A single phenylalanine, the only aromatic residue in the site, stood out from a long helical stretch of the target, a DUF1640 domain-containing protein. The binder was an 84-residue minibinder of two helices. Nothing here was measured, and structures and outcomes alike were computed.

Target sequence: MTDSHEGRTVHERVGALEQEAAVTRHRLDRFDRDHAQSPNRLTKLEQQFEHMTRQLTAIGESQDEVAGKVDTLSTKLTYGIGAGVVLVAVFDKLWPFVAKGFGS

Starting binder: SELLRMQNEELLVQVEQLQANNAANAQAANVLEAAVAAMGPSGKELMKEIKALKKEQKKTRKSLKKLKKKVKKLLKVVKAEEHQ

In silico complex, binder last:
């Protein structure tokens, strides 16, 4: 994945390939009927391509979910839970001095 | 056919990009695991989430490896057909 936005995200490119595979299959089904003699090899190859495209799409979705969970956990650690724990620990060590200085 | 070959080559590129993303996610998870481990008992629930995440990443890595092999096999067949 590039920062330049040169193309689309991997998810978007996978979606485009899945759509192209479906259109290609439909065209080849018509071609087979029109010519009657089209090789079964092309049909089998396209079915294999469609299966792999579906697998790639499913894997991409799973990976996007994982990446989101990683980002969520990183954010929780950086800004929420970790920072909060440190601040509380520092406050606990400093509180006696603060209370003593103000409350006498 | 030229179109199918080009489509398979694009699919291979996408698989390789997902493999790179998976490796990056695995490295990020390792960094998070180390940070949470430093928290000790306070990080116990976060550690469970990170380990579940690493399991998912391992499954994805294996699936991508298998898919890459399938794409390469199909590409070889398509290229052989083109040279007929």
């Amino acid at each position: 994945m590039t920062d330049s936005h040169e193309g689309r995200t991997v998810h978007e490119r996978v979606g485009a390939l899945e759509q192209e595979a479906a259109v290609t299959r439909h065209r080849l089904d018509r071609f087979d009927r029109d010519h009657a003699q089209s090789p079964n090899r092309l049909t089998k190859l396209e079915q294999q391509f469609e299966h792999m495209t579906r697998q790639l799409t499913a894997i991409g979705e799973s990976q996007d979910e994982v990446a989101g969970k990683v980002d969520t956990l990183s954010t929780k650690l950086t800004y929420g839970i970790g920072a909060g724990v440190v601040l509380v620990a520092v406050f606990d060590k400093l509180w006696p001095f603060v209370a003593k200085g103000f409350g006498s | 056919s030229e179109l199918l070959r080009m489509q398979n080559e694009e699919l291979l590129v996408q698989v390789e990009q997902l493999q790179a993303n998976n490796a990056a996610n695995a490295q990020a998870a390792n960094v998070l695991e180390a940070a949470v481990a430093a928290m000790g008992p306070s990080g116990k629930e976060l550690m469970k989430e990170i380990k579940a995440l690493k399991k998912e990443q391992k499954k994805t890595r294996k699936s991508l490896k298998k898919l890459k092999k399938k794409v390469k096999k199909l590409l070889k067949v398509v290229k052989a057909e083109e040279h007929q």

The first variant combined Val15 to Tyr, Gln17 to Ile and Glu81 to Trp. The starting binder, the initial baseline, could not be placed reliably on the target, so the old residues had no assignable contacts. The predicted consequence for complex formation was negligible, and the baseline stood. Trp81 lay against the target's Arg41, Leu42 and Leu45, Tyr15 grazed its Leu56, and Ile17 found no lasting partner.

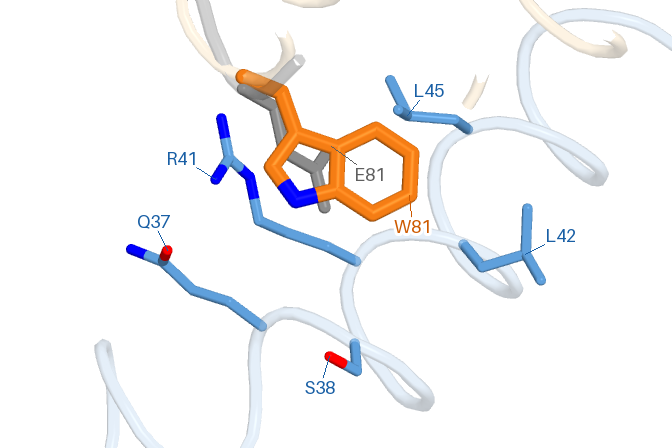
Glu81 to Trp near target Arg41, Leu42 and Leu45, with the old binder superposed on the new pose, the old side chain gray, the new one orange and target residues blue. The close-ups each come from a single predicted structure, whose polar contacts are dashed; the text counts only contacts that most of the models share.

Ala28 to Met, in the first helix, also began without assignable contacts. It behaved in the model as a binder equivalent to the baseline and was dropped. Its placement remained too uncertain to interpret.

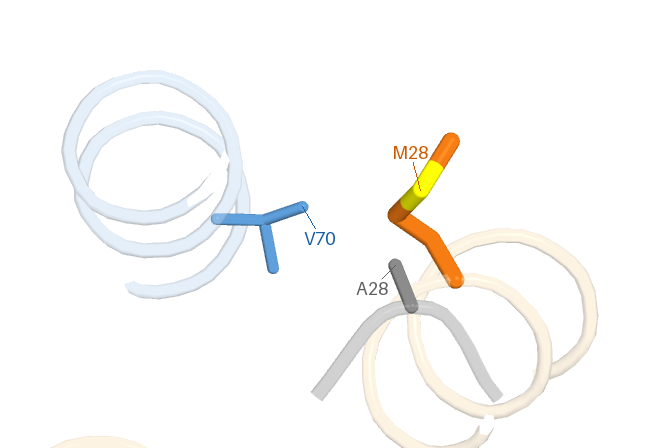
Ala28 to Met, with target Val70.

Gln57 to Ile changed the second helix of the same unplaced binder. It was predicted to enhance affinity and became the baseline. Ile57 rested against the target's Val66, and exchanging a polar amide for a branched hydrocarbon probably gave this nonpolar spot a partner that helped settle the helices in register.

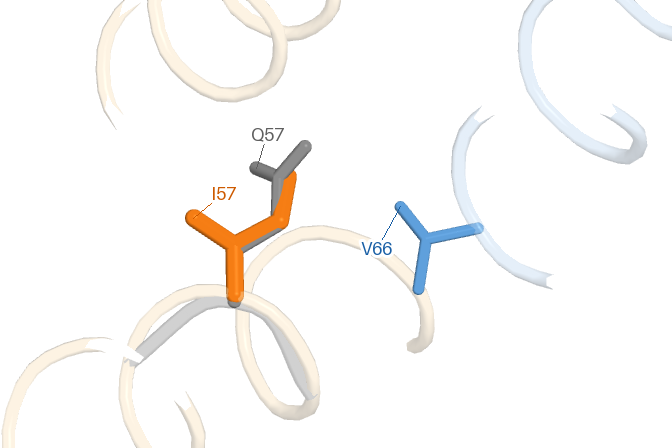
Gln57 to Ile beside target Val66, with the old binder superposed on the new pose.

Next came Asn8 to Leu with Leu74 to Asn. Asn8 had only brushed the target's Phe49 and Met52, while Leu74 had lain against its Leu45, Gln48, Phe49 and Met52. The computed result was a gain in complex formation, and both were kept. Leu8 packed against Phe49, and Asn74 retained only Gln48 and Met52. Better cover for the aromatic ring may have outweighed the lost contacts, but neither replacement was tested alone.

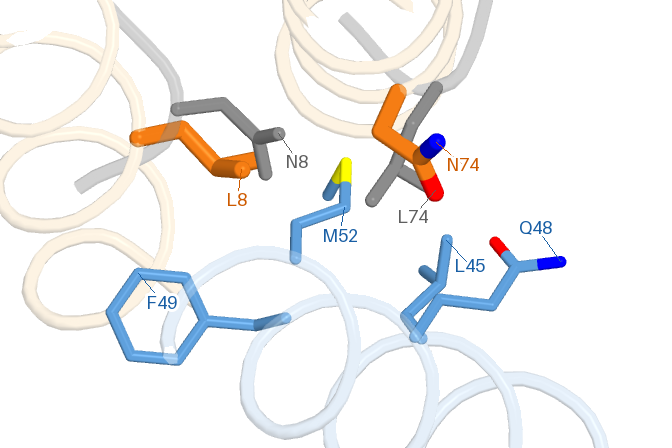
Leu74 to Asn and Asn8 to Leu, with target Leu45, Gln48, Phe49 and Met52.

Gln7 to Val altered another neighbour of the target's Phe49. The variant was predicted to be a compromised binder and was discarded. Val7 still met the ring, but the binder's Leu4 and Leu8 lost it, and Asn74 left target Gln48. A short, beta-branched side chain here may have shifted how this end of the binder sat.

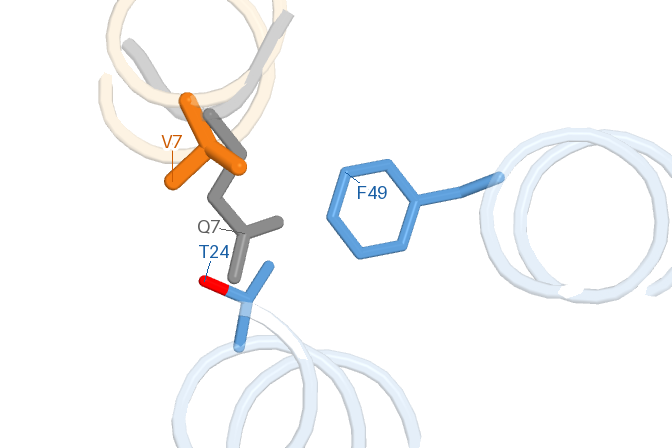
Gln7 to Val, with target Thr24 and Phe49 and the old binder superposed on the new pose.

Leu32 to Ile reshaped a side chain resting on the target's Leu73 and Ser74. The change was affinity-neutral in the prediction, and leucine stayed. Ile32 kept both partners, and the binder's Ile50 settled against Leu73, so either isomer seemed adequate.

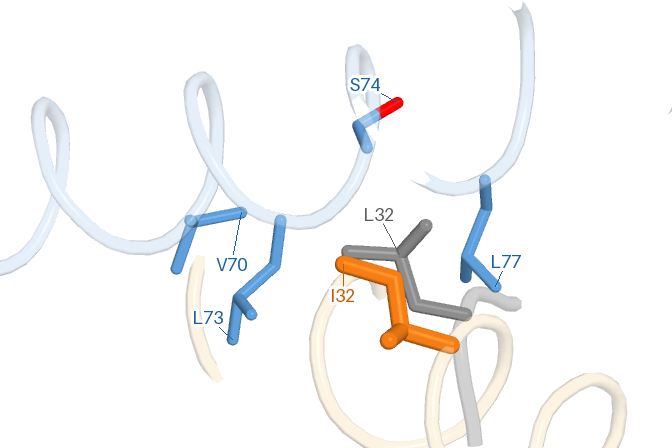
Leu32 to Ile, with target Val70, Leu73, Ser74 and Leu77.

Thr60 to Asp replaced a residue that had only skimmed the target's Ile59, Ser62 and Gln63. Predicted complex formation showed a gain, and Asp60 joined the baseline. It packed against Ile59 and hydrogen-bonded to Ser62. Elsewhere, the binder's Asn21 gained packing and a hydrogen bond with target Gln63, and Leu32 reached target Val70. A carboxylate is a good acceptor for a serine hydroxyl, and that pairing plausibly drew the middle of the interface together.

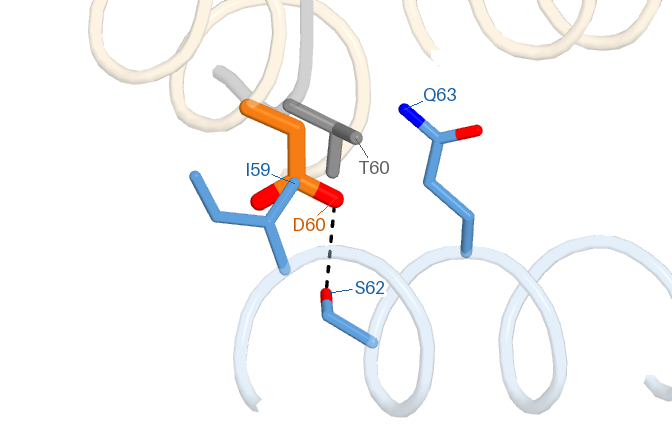
Thr60 to Asp, with target Ile59, Ser62 and Gln63.

Leu11 to Arg, Leu18 to Pro and Lys70 to Arg came together. On the target, Leu11 had touched Phe49, Met52 and Leu56, Leu18 had touched Leu56 and Gly60 with a backbone hydrogen bond to Gln63, and Lys70 had touched Met52. The modelled variant bound much like the baseline and was not retained. Arg11 traded Met52 for packing and a hydrogen bond with target Thr53, Pro18 lost Gly60, and Arg70 kept Met52. The binder's Asn74 gained a hydrogen bond to target Gln48, but its Gln14 and Val15 left Leu56 and its Asn21 lost the bond to Gln63. Gains and losses may have cancelled, although proline usually strains a helix.

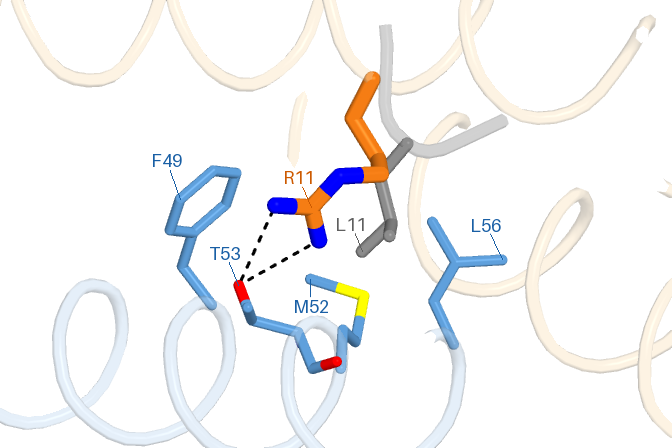
Leu11 to Arg, with target Phe49, Met52, Thr53 and Leu56.

Leu8 to His was paired with Leu67 to Phe. The first leucine had covered the target's Phe49, the second its Met52, Gln55 and Leu56. The pair reduced predicted affinity and was dropped. Both new residues kept those partners, His8 added Met52, and contacts formed elsewhere with target Gln63 and Gln48. However, the binder's Leu4 lost Phe49, and its Leu11 and Val15 lost Leu56. Either ring could have propped the first helix away from these hydrophobic residues.

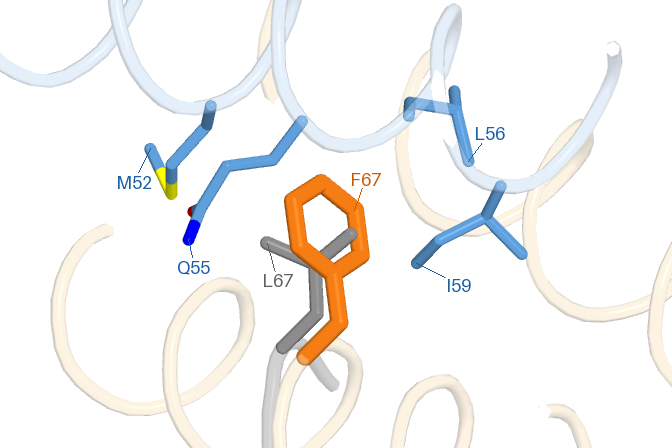
Leu67 to Phe, with target Met52, Gln55, Leu56 and Ile59.

Another variant carried Asn21 to Leu, Glu49 to Leu and Leu67 to His. Asn21 had hydrogen-bonded to target Gln63, Glu49 had leaned on target Leu73, and Leu67 had sat among target Met52, Gln55 and Leu56. The computed consequence for complex formation was a large loss, and the baseline held. Leu21 touched target Val10 and Gln63 without the hydrogen bond, Leu49 kept Leu73, and His67 bonded to the backbone of Met52 but lost Gln55. The binder's Glu10 also came close to the like-charged target Glu20. That repulsion, the missing amide and a polar ring in a greasy place could each have contributed.

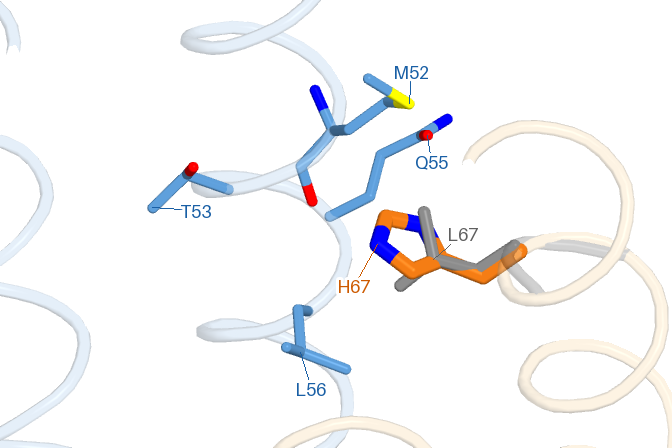
Leu67 to His, with target Met52, Thr53, Gln55 and Leu56 and the old binder superposed on the new pose.

Leu8 to Asn, Pro41 to Gly and Asp60 to Thr followed. Leu8 had engaged target Phe49 and Asp60 target Ile59 and Ser62, while Pro41 had no persistent partner. This variant behaved as a weaker binder in the model and was set aside. Asn8 only grazed target Phe49 and Met52, Gly41 made no steady contact, and Thr60 lay against target Gln63, which the binder's Asn21 lost. Undoing two earlier replacements probably explained the result, though a flexible glycine might also have cost something.

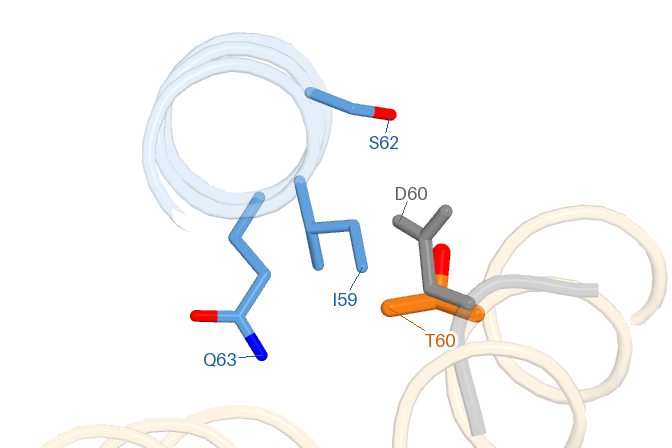
Asp60 to Thr, with target Ile59, Ser62 and Gln63.

Leu8 to Val, Asn25 to Gln and Ile50 to Val changed residues that had respectively touched the target's Phe49, Val66 and, faintly, Leu73. Together they enhanced predicted affinity, and all were carried forward. Val8 kept Phe49, Gln25 kept Val66 and hydrogen-bonded to the backbone of target Gln63, and Val50 packed against Leu73. The binder's Leu18, Ala35 and Glu56 also gained contacts with target Gln63, Leu77 and Lys69, respectively. A longer amide and smaller hydrophobic residues may have allowed closer seating, but the credit could not be divided.

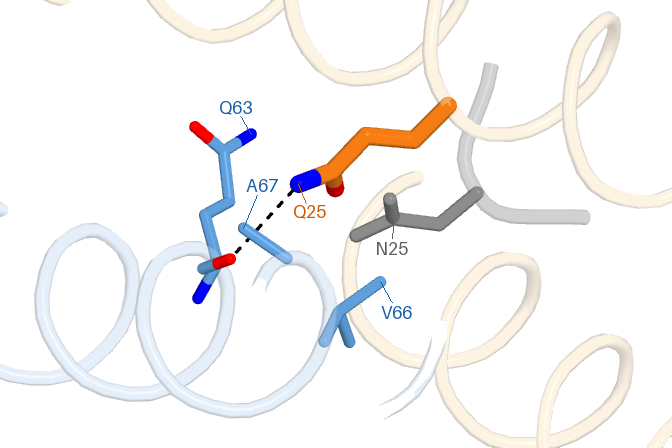
Asn25 to Gln, with target Gln63, Val66 and Ala67.

Val78 to Leu enlarged a residue lying on the target's Leu45. It made no real difference to predicted complex formation, and valine stayed. Leu78 met the same partner, so the extra carbon apparently found nothing more to cover.

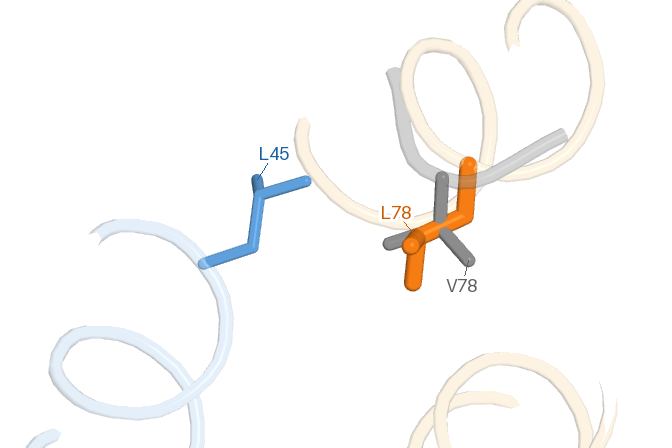
Val78 to Leu, with target Leu45.

Glu81 to Asp shortened a side chain that had both packed against and formed a salt bridge with the target's Arg41. The variant was modelled as an equivalent binder and was not kept. Asp81 preserved the salt bridge without the packing, suggesting that length mattered little here.

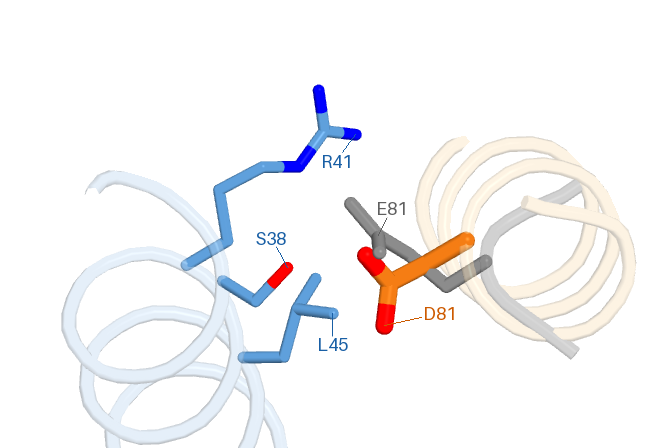
Glu81 to Asp, with target Ser38, Arg41 and Leu45.

Ala28 to Val added bulk where alanine had scarcely reached the target's Val70. The computed change was affinity-neutral, and alanine remained. Val28 likewise only brushed Val70, while the binder's Leu32 lost target Leu73 and Ser74. The contacts did not explain why that carried no evident cost.

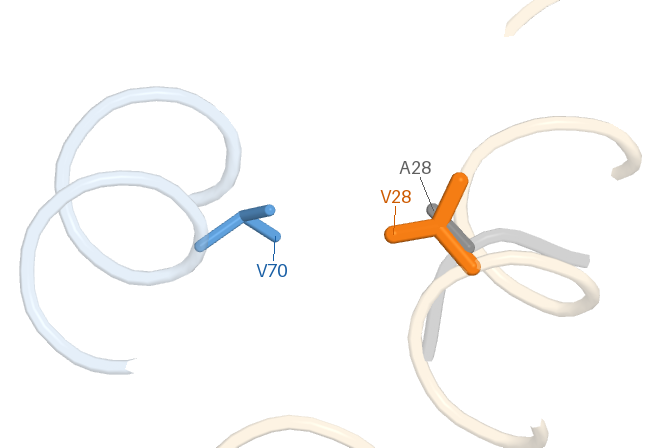
Ala28 to Val, with target Val70.

Asn74 to Glu put a charge where asparagine had touched the target's Gln48 and Met52. Predicted complex formation was essentially unchanged, and the baseline stood. Glu74 kept Met52 and exchanged Gln48 for target Leu45, while the binder's Lys70 lost a hydrogen bond to target Gln55, apparently an even trade.

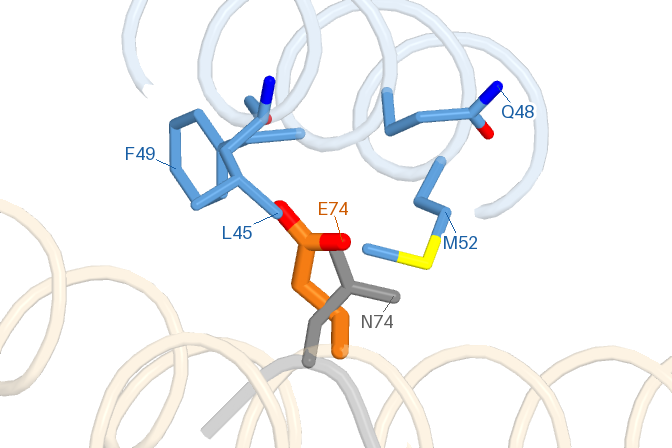
Asn74 to Glu, with target Leu45, Gln48, Phe49 and Met52.

Asn74 to Ser trimmed that same neighbour of target Gln48 and Met52. This variant was expected to bind about as well as the baseline and was not adopted. Ser74 touched only Met52, which suggested that the Gln48 contact was dispensable.

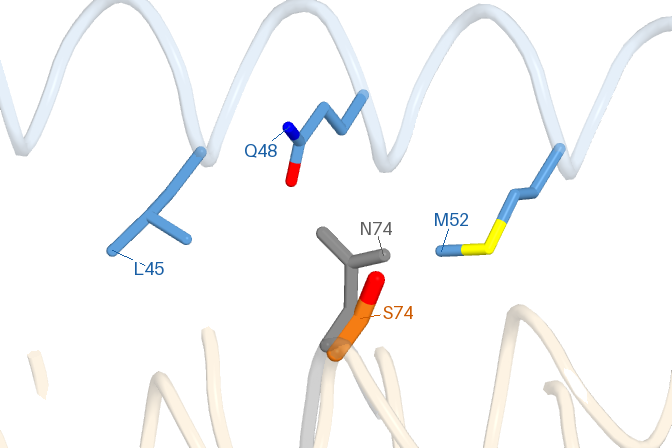
Asn74 to Ser, with target Leu45, Gln48 and Met52.

The best design overall differed from the start by Asn8 to Val, Asn25 to Gln, Ile50 to Val, Gln57 to Ile, Thr60 to Asp and Leu74 to Asn. It ranked far above the start in the predictions, with a confidently modelled interface.

Final binder: SELLRMQVEELLVQVEQLQANNAAQAQAANVLEAAVAAMGPSGKELMKEVKALKKEIKKDRKSLKKLKKKVKKNLKVVKAEEHQ

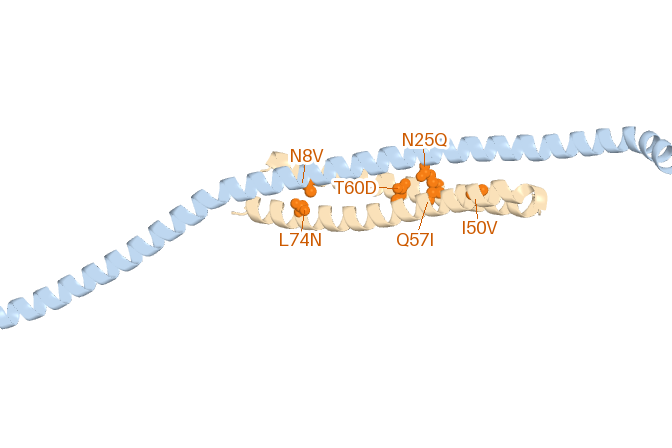
The whole final complex, with the target pale blue, the binder pale orange and side chains that differ from the start as orange spheres.

The predictions favored a long aliphatic stripe across both binder helices. Leu4, Val8 and Leu11 surrounded the target's Phe49, Leu11 and Leu67 covered its Met52 and Leu56, Ile57 met its Val66, and Leu32, Val50 and Leu53 gathered around its Leu73. In the middle they favored hydrogen-bonding side chains, with Asp60 facing target Ser62 and the amides of Asn21 and Gln25 facing target Gln63. Ile57 and Asp60 had the clearest support, since each improved the design on its own.

Acidic binder residues paired with the target's Arg41, Lys69 and Lys76, although the value of those salt bridges was not isolated. Binder position 74 accepted several polar side chains, and positions 28, 32, 78 and 81 tolerated conservative replacements. The predictions disfavored valine at binder position 7 and, with less certainty because other replacements came along, rings at 67, polar residues at 8 and loss of the amide at 21.